Engineer: The target is a DUF3862 domain-containing protein from Gammaproteobacteria: MFKKVTLTLCIATLTVLAGCNKLTEDNYSKLKMGMERKEVERIFGSPKECQSAFKATNCSWQEGDATLQVQFVESKVLSYFGNKIK

The starting nanobody is: QVQLVESGGGLVQAGGSLRLSCAASGSIFSTNIMGWYRQAPGKERELVAAINSDDNTFYADSVKGRFTISRDNAKNTVYLQMNSLKPEDTAVYYCNFGRRGHAIFFFSEDAYWGKGTPVTVSS

Structure prediction before any mutation:
Amino acid sequence: MFKKVTLTLCIATLTVLAGCNKLTEDNYSKLKMGMERKEVERIFGSPKECQSAFKATNCSWQEGDATLQVQFVESKVLSYFGNKIK
Amino acid sequence: QVQLVESGGGLVQAGGSLRLSCAASGSIFSTNIMGWYRQAPGKERELVAAINSDDNTFYADSVKGRFTISRDNAKNTVYLQMNSLKPEDTAVYYCNFGRRGHAIFFFSEDAYWGKGTPVTVSS
């Protein structure tokens, strides 16, 4: 059920077959300090990797040369940085 | 080189207030996120509050509504106003900063820890 809806949504954003790239300027502009981790993952998908220490978690996303790092405390965004987004 | 000096700690009764100060070198405040952290005996150091260069703030759930972080760029100082203090707030309090593009507290060699300022909240 969710997989069908997700696939339909990707197809409905058109013939962008490789275009489920979520590291875009529009998506990056949505990030805010205090945002819930679940919302970040709804926007950007599952992170490539995460590291945790001292009750904080740093996660990264990558699409080609574009990268995003987001740092969480208590599952909320503390800080973030994108490189080559777009 | 970065220097951070915490002050304002002390002994206070539950329900009381304290204001902590952290003086830092000026270039850090304009480009970085500054945070207050605390470490109680036998516990891990934890983030309490943070403020970025745009004055956006972050608070740990345990202190929301009671603590307020602020900064004064002219004095290169970050403050933590702690109201309605509880015995659970007893800890050594530290300030620190994080650079944009790095893991700001725990994974970056750029992180610098001061000596801290002890806070004791008695029943």

Analyst: All structures and changes in binding here are computed predictions, unconfirmed by measurement.

Engineer: What do N56->P and G101->S do? The binder's N56 grazes target M33, and its G101 grazes target F81.

Analyst: Predicted binding is sharply reduced, with no reliable pose. Adding proline or removing glycine may restrict the loops, but neither is tested alone.

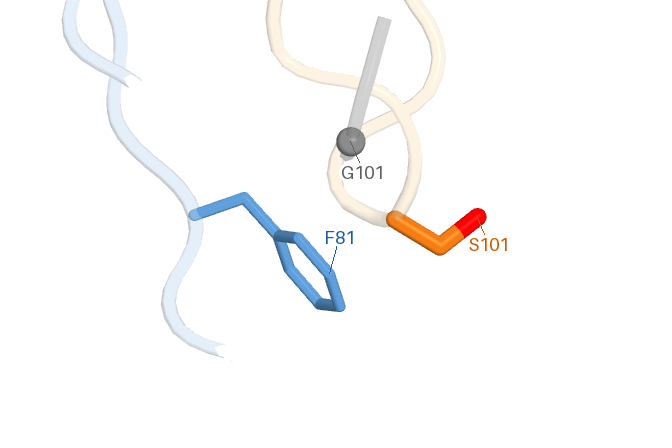
G101->S beside target F81, with old side chains gray, new ones orange and target residues blue. These views use one predicted model apiece and draw its polar contacts as dashes; the text counts only contacts that most of the models share.

Engineer: And F105->L with F106->G, in CDR3? Neither phenylalanine keeps a consistent target contact.

Analyst: This variant is a better predicted binder and becomes the incumbent. L105 makes a backbone hydrogen bond to target Q71 and rests against L78, while binder A103 gains target Y80 and F81. Shedding two bulky rings may let the loop settle onto the strands.

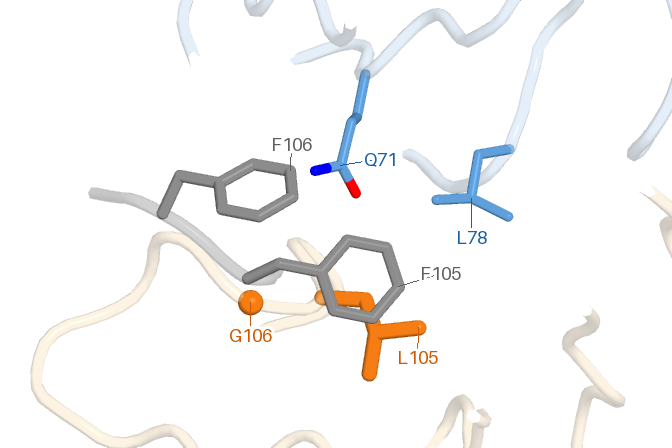
F105->L and F106->G near target Q71 and L78, with the old binder overlaid on the new pose.

Engineer: What about L105->R with F107->V? That replaces the new leucine and a ring lying against target A53 and N58.

Analyst: The modelled interaction gets much weaker, and no convincing pose emerges. A charge beside hydrophobic target L78, or the lost ring, could be responsible.

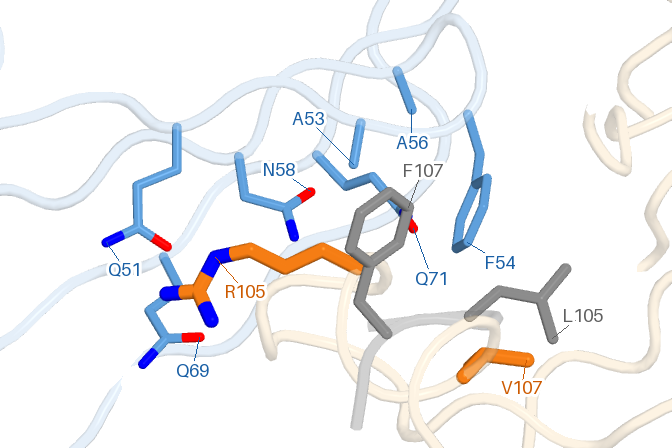
L105->R and F107->V overlaid on the earlier pose, near target A53, F54, N58 and Q71.

Engineer: N56->W with A103->E? N56 skims target M33; A103 meets target Y80 and F81, with a backbone hydrogen bond to S79.

Analyst: The pair is computed to be unfavorable. W56 reaches target M33, but binder N52 and F58 lose it. E103 keeps the hydrogen bond without the aromatic contacts, perhaps because a carboxylate suits those rings poorly.

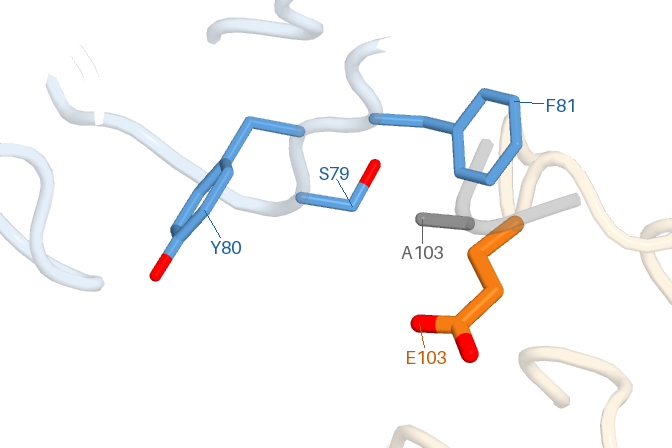
A103->E beside target S79, Y80 and F81.

Engineer: How about A103->V at that same spot, with I104->L? I104 sits against target Q69 and Q71.

Analyst: Predicted binding is reduced. Both new residues only brush the target, and the bond to its S79 disappears. Shape seems to matter here beyond hydrophobicity.

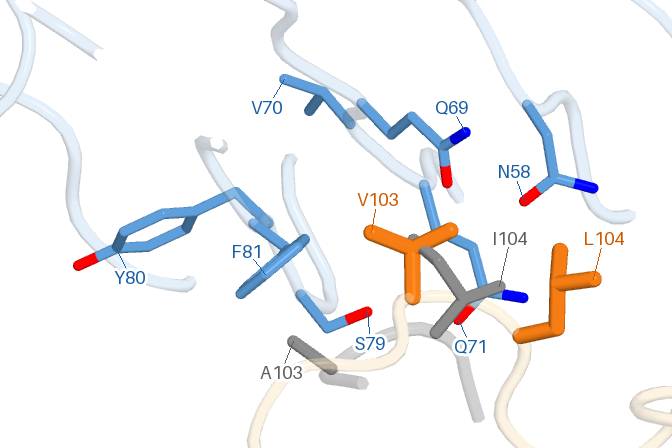
A103->V and I104->L near target N58, Q69, Q71 and S79.

Engineer: F58->I with L105->K? In CDR2, F58 covers target M33, V73, K76, V77 and L78, while L105 meets target Q71 and L78.

Analyst: This variant is far less likely to bind, by the model, and has no dependable pose. Both substitutions plausibly erode hydrophobic packing around target L78.

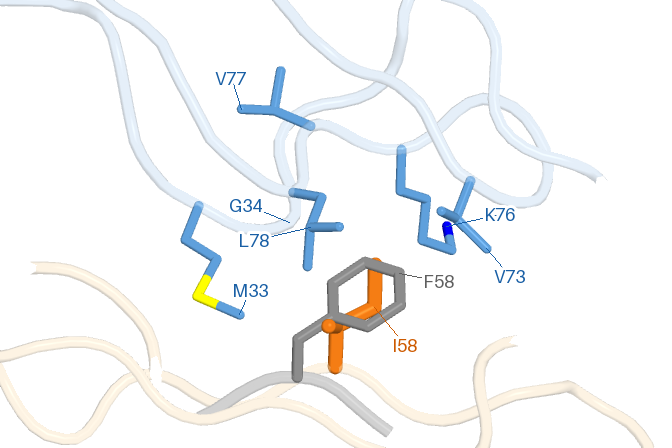
F58->I among target M33, V73, K76, V77 and L78.

Engineer: T57->W with G101->V? The old residues lightly touch target M33 and F81, respectively.

Analyst: It is a much poorer predicted binder, with no trustworthy placement. Such faint contacts explain little, though the added bulk might not fit.

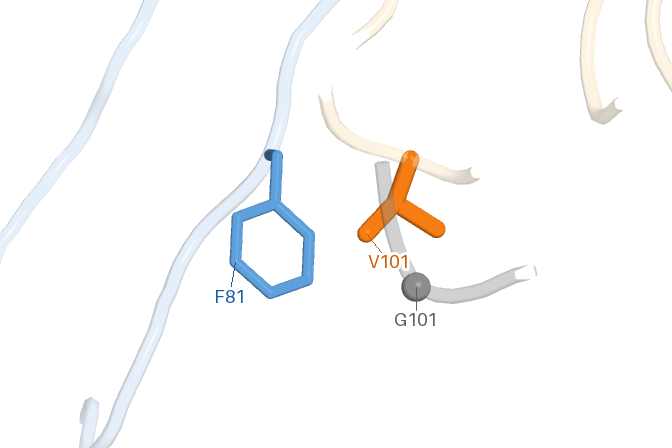
G101->V beside target F81.

Engineer: What if F58->N accompanies G101->K, changing the ring on the target's M33 patch and the glycine near its F81?

Analyst: Predicted binding is greatly reduced, and the pose is unresolved. A small polar amide probably cannot replace the ring on that largely hydrophobic surface, though lysine may contribute.

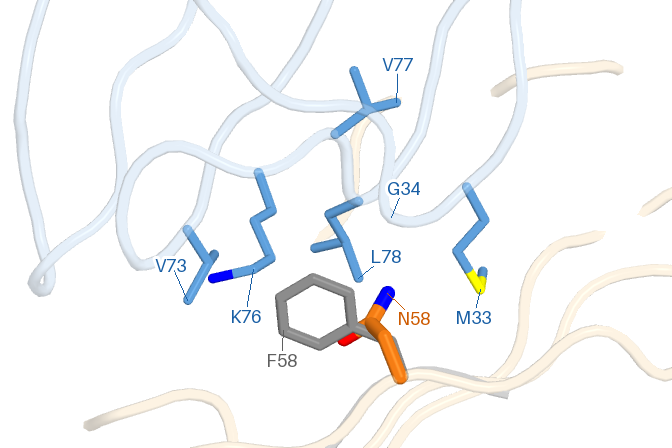
F58->N overlaid on the earlier pose, near target M33, V73 and L78.

Engineer: And F58->V on that patch, with I33->P? I33, in CDR1, leans on target L78.

Analyst: That is computed to be strongly unfavorable, again without a credible pose. Valine may cover too little surface, and proline may distort CDR1.

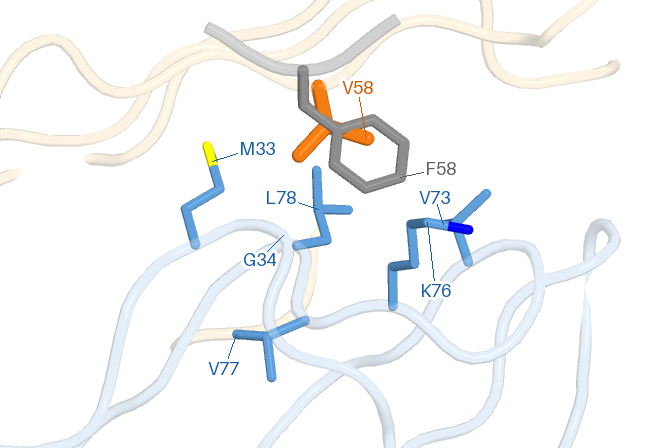
F58->V facing target M33, V73 and L78.

Engineer: A103->T with F107->N? A103 lies along target S79 to F81, and F107 against target A53 and N58.

Analyst: The modelled interaction gets weaker. T103 retains only target S79, and N107 just grazes target F54. Lost nonpolar packing apparently outweighs a salt bridge gained between binder D61 and target K76.

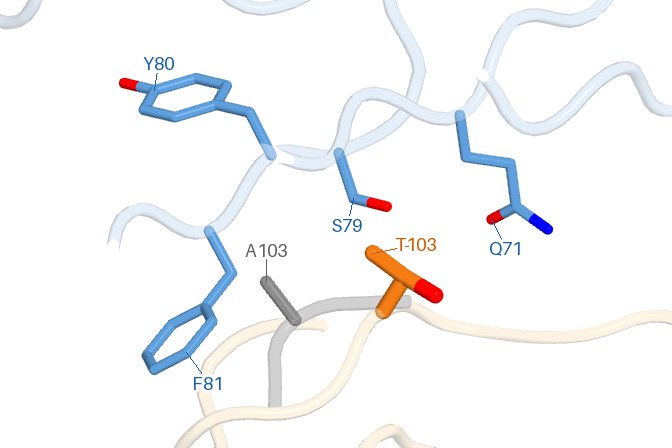
A103->T near target Q71, S79, Y80 and F81.

Engineer: How do A103->Y and F107->I fare at those same sites?

Analyst: They give a poorer predicted binder. I107 finds target F54, but Y103 loses alanine's contacts and merely skims target Q71. With glutamate, valine and threonine also in losing variants, position 103 may need to stay small.

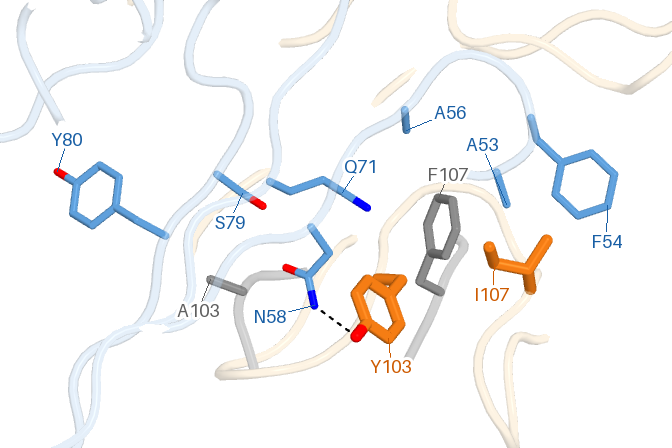
A103->Y and F107->I near target F54, Q71, S79 and Y80.

Engineer: N52->D with G98->I? N52 in CDR2 contacts target M33, while G98 in CDR3 has no stable partner.

Analyst: Predicted binding is improved, making this the incumbent. The pose shifts: D52 keeps target M33, I98 settles on target L78, and binder I33 moves from there to S79. Binder D61 forms a salt bridge with target K76, although some other framework contacts go. The added hydrophobic side chain may help, but its effect is not isolated.

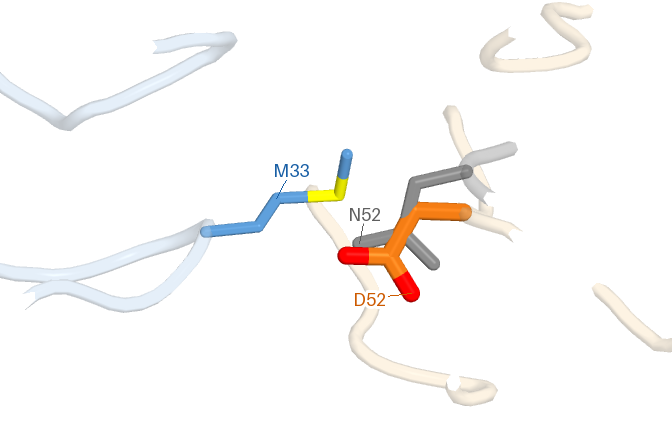
N52->D beside target M33.

Engineer: T57->D with F58->Q? T57 now brushes target M33 and G34, and F58 covers target M33, V73, K76 and L78.

Analyst: By the model, binding becomes far less likely. D57 stays marginal, and Q58 keeps target M33 and K76 but loses V73 and L78, suggesting that an amide matches those aliphatic residues poorly.

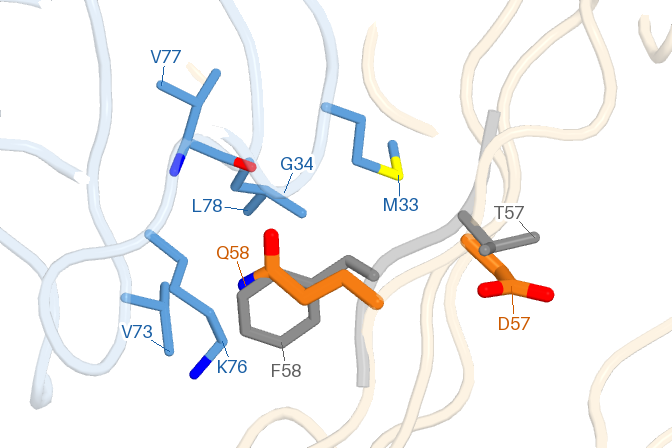
T57->D and F58->Q near target M33, G34, V73, K76 and L78.

Engineer: F58->R on the same patch, with Y59->N? Y59 makes glancing contact with target E74 and K76.

Analyst: The modelled interaction gets far weaker, leaving no reliable pose. Arginine would bring positive charge to a hydrophobic patch beside target K76, a likely mismatch.

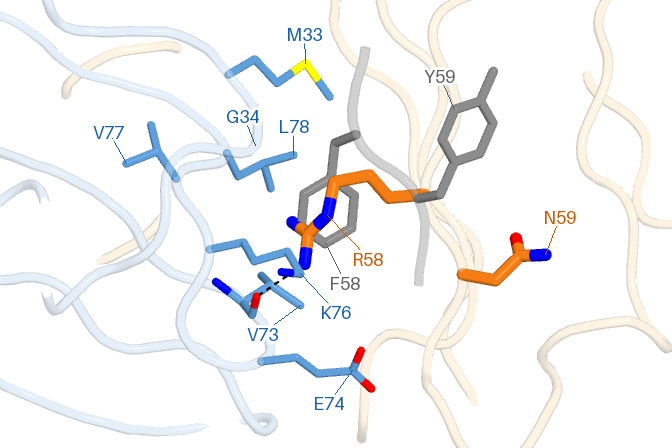
F58->R and Y59->N near target M33, E74, K76 and L78.

Engineer: I51->L with L105->V? I51 skims target M33, and L105 now rests on target A53 and F54.

Analyst: Predicted binding is essentially unchanged, so the incumbent stays. L51 still skims target M33, and V105 only brushes target F54. Leucine's packing at 105 seems dispensable in this pose.

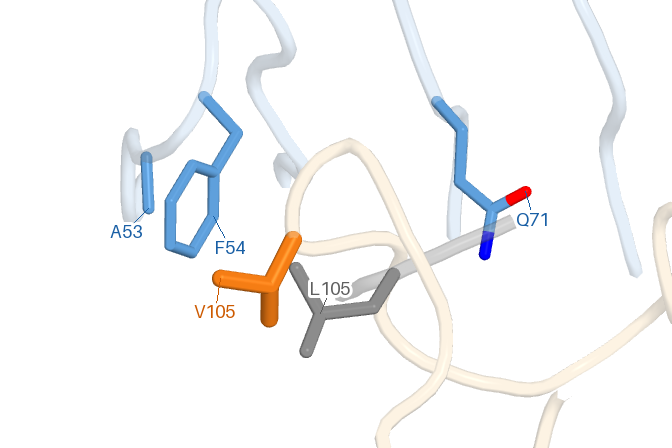
L105->V near target A53, F54 and Q71.

Engineer: R99->P with F107->G? R99 has no lasting contact, while F107 lies on target F54.

Analyst: The pair is computed to be about neutral and is not kept. P99 finds no partner, G107 hardly reaches target F54, and binder L105 loses target A53. The ring at 107 appears inessential here.

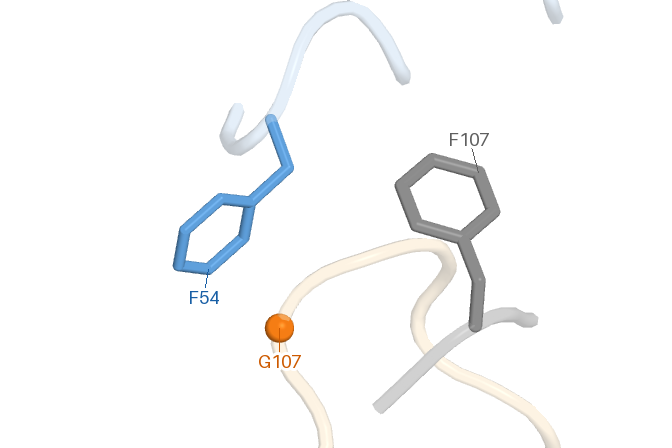
F107->G beside target F54, with the old binder overlaid on the new pose.

Engineer: F58->I with R100->Y? F58 spans its hydrophobic patch, and R100 grazes target Y80.

Analyst: This is a much poorer predicted binder. I58 holds target M33 and L78 but loses V73 and K76, while Y100 only skims target S79 to F81. Isoleucine probably lacks the ring's reach.

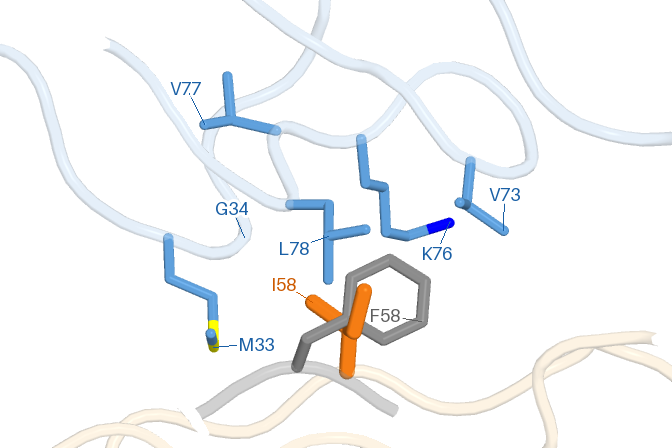
F58->I facing target M33, V73, K76 and L78.

Engineer: And F58->I paired instead with F107->Y, changing the ring on target F54?

Analyst: Predicted binding is reduced, though less severely. Y107 contacts target F54 and K55, but I58 retains only target M33, again pointing to incomplete coverage of the patch.

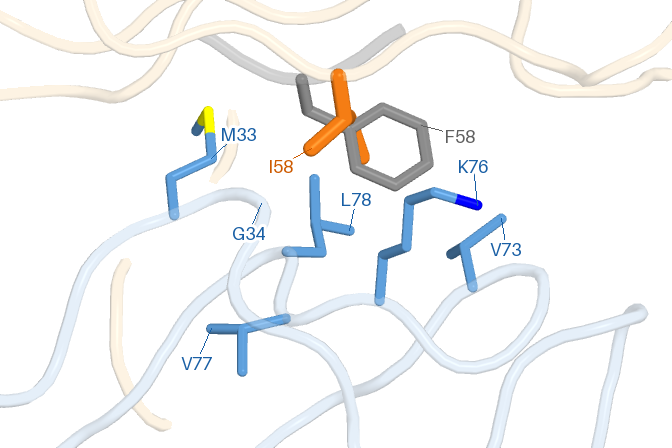
F58->I near target M33, V73 and L78.

Engineer: L105->E with E109->N? L105 rests on target A53 and F54, and E109 has no consistent contact.

Analyst: The modelled interaction gets stronger, and this variant becomes the incumbent. Neither new residue holds onto the target, but binder F107 gains target A56 and V73. Moving the negative charge may reposition CDR3; direct contacts at the substituted sites do not explain the gain.

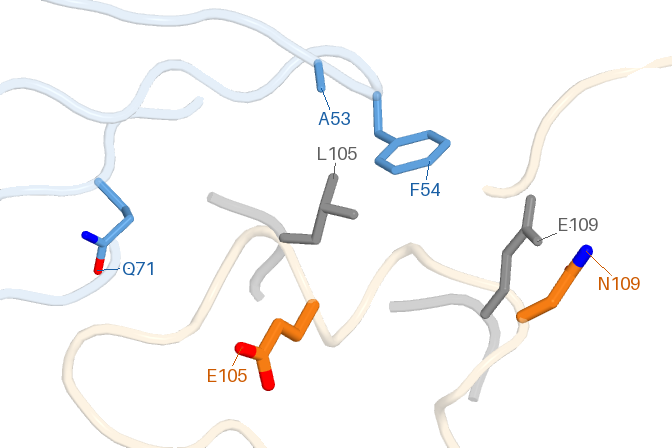
L105->E and E109->N with target A53, F54 and Q71.

Engineer: Which design is best overall?

Analyst: That incumbent, carrying N52->D, G98->I, F105->E, F106->G and E109->N. It is a far better predicted binder than the start, with moderate confidence in its interface: QVQLVESGGGLVQAGGSLRLSCAASGSIFSTNIMGWYRQAPGKERELVAAIDSDDNTFYADSVKGRFTISRDNAKNTVYLQMNSLKPEDTAVYYCNFIRRGHAIEGFSNDAYWGKGTPVTVSS

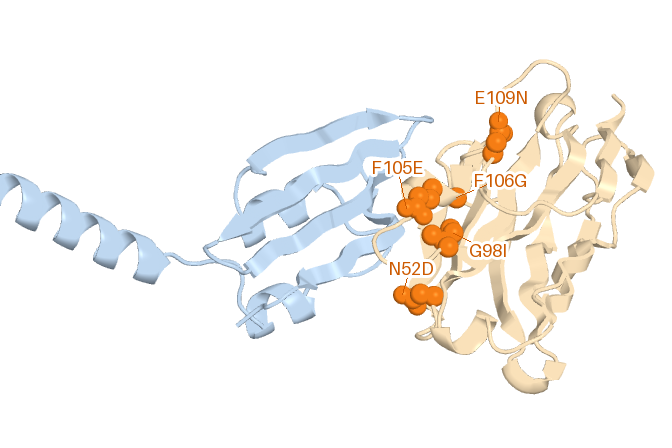
The final complex, with the target pale blue, the binder pale orange and side chains that differ from the start as orange spheres.

Engineer: So what does this target want from a binder?

Analyst: The predictions favor hydrophobic cover over target M33, V73 and L78, especially by phenylalanine at binder position 58. Every variant replacing it fares worse, though each carries a second substitution. The binder's aliphatic I33, L47 and I98 also cover that patch, and its acidic D61 pairs with target K76.

In CDR3, they favor keeping G101, whose backbone bonds to target S79, a small A103 against target Q71 and L78, and I104 against target A53 and N58. Binder F107 ends up on target F54, A56 and V73, although an earlier design tolerates its loss. Positions 105 and 106 need no rings.

They disfavor polar, charged or smaller aliphatic residues at 58 and larger ones at 101 or 103. Positive charge at 105 and proline at 33 or 56 also look risky, though all of this evidence comes from paired substitutions.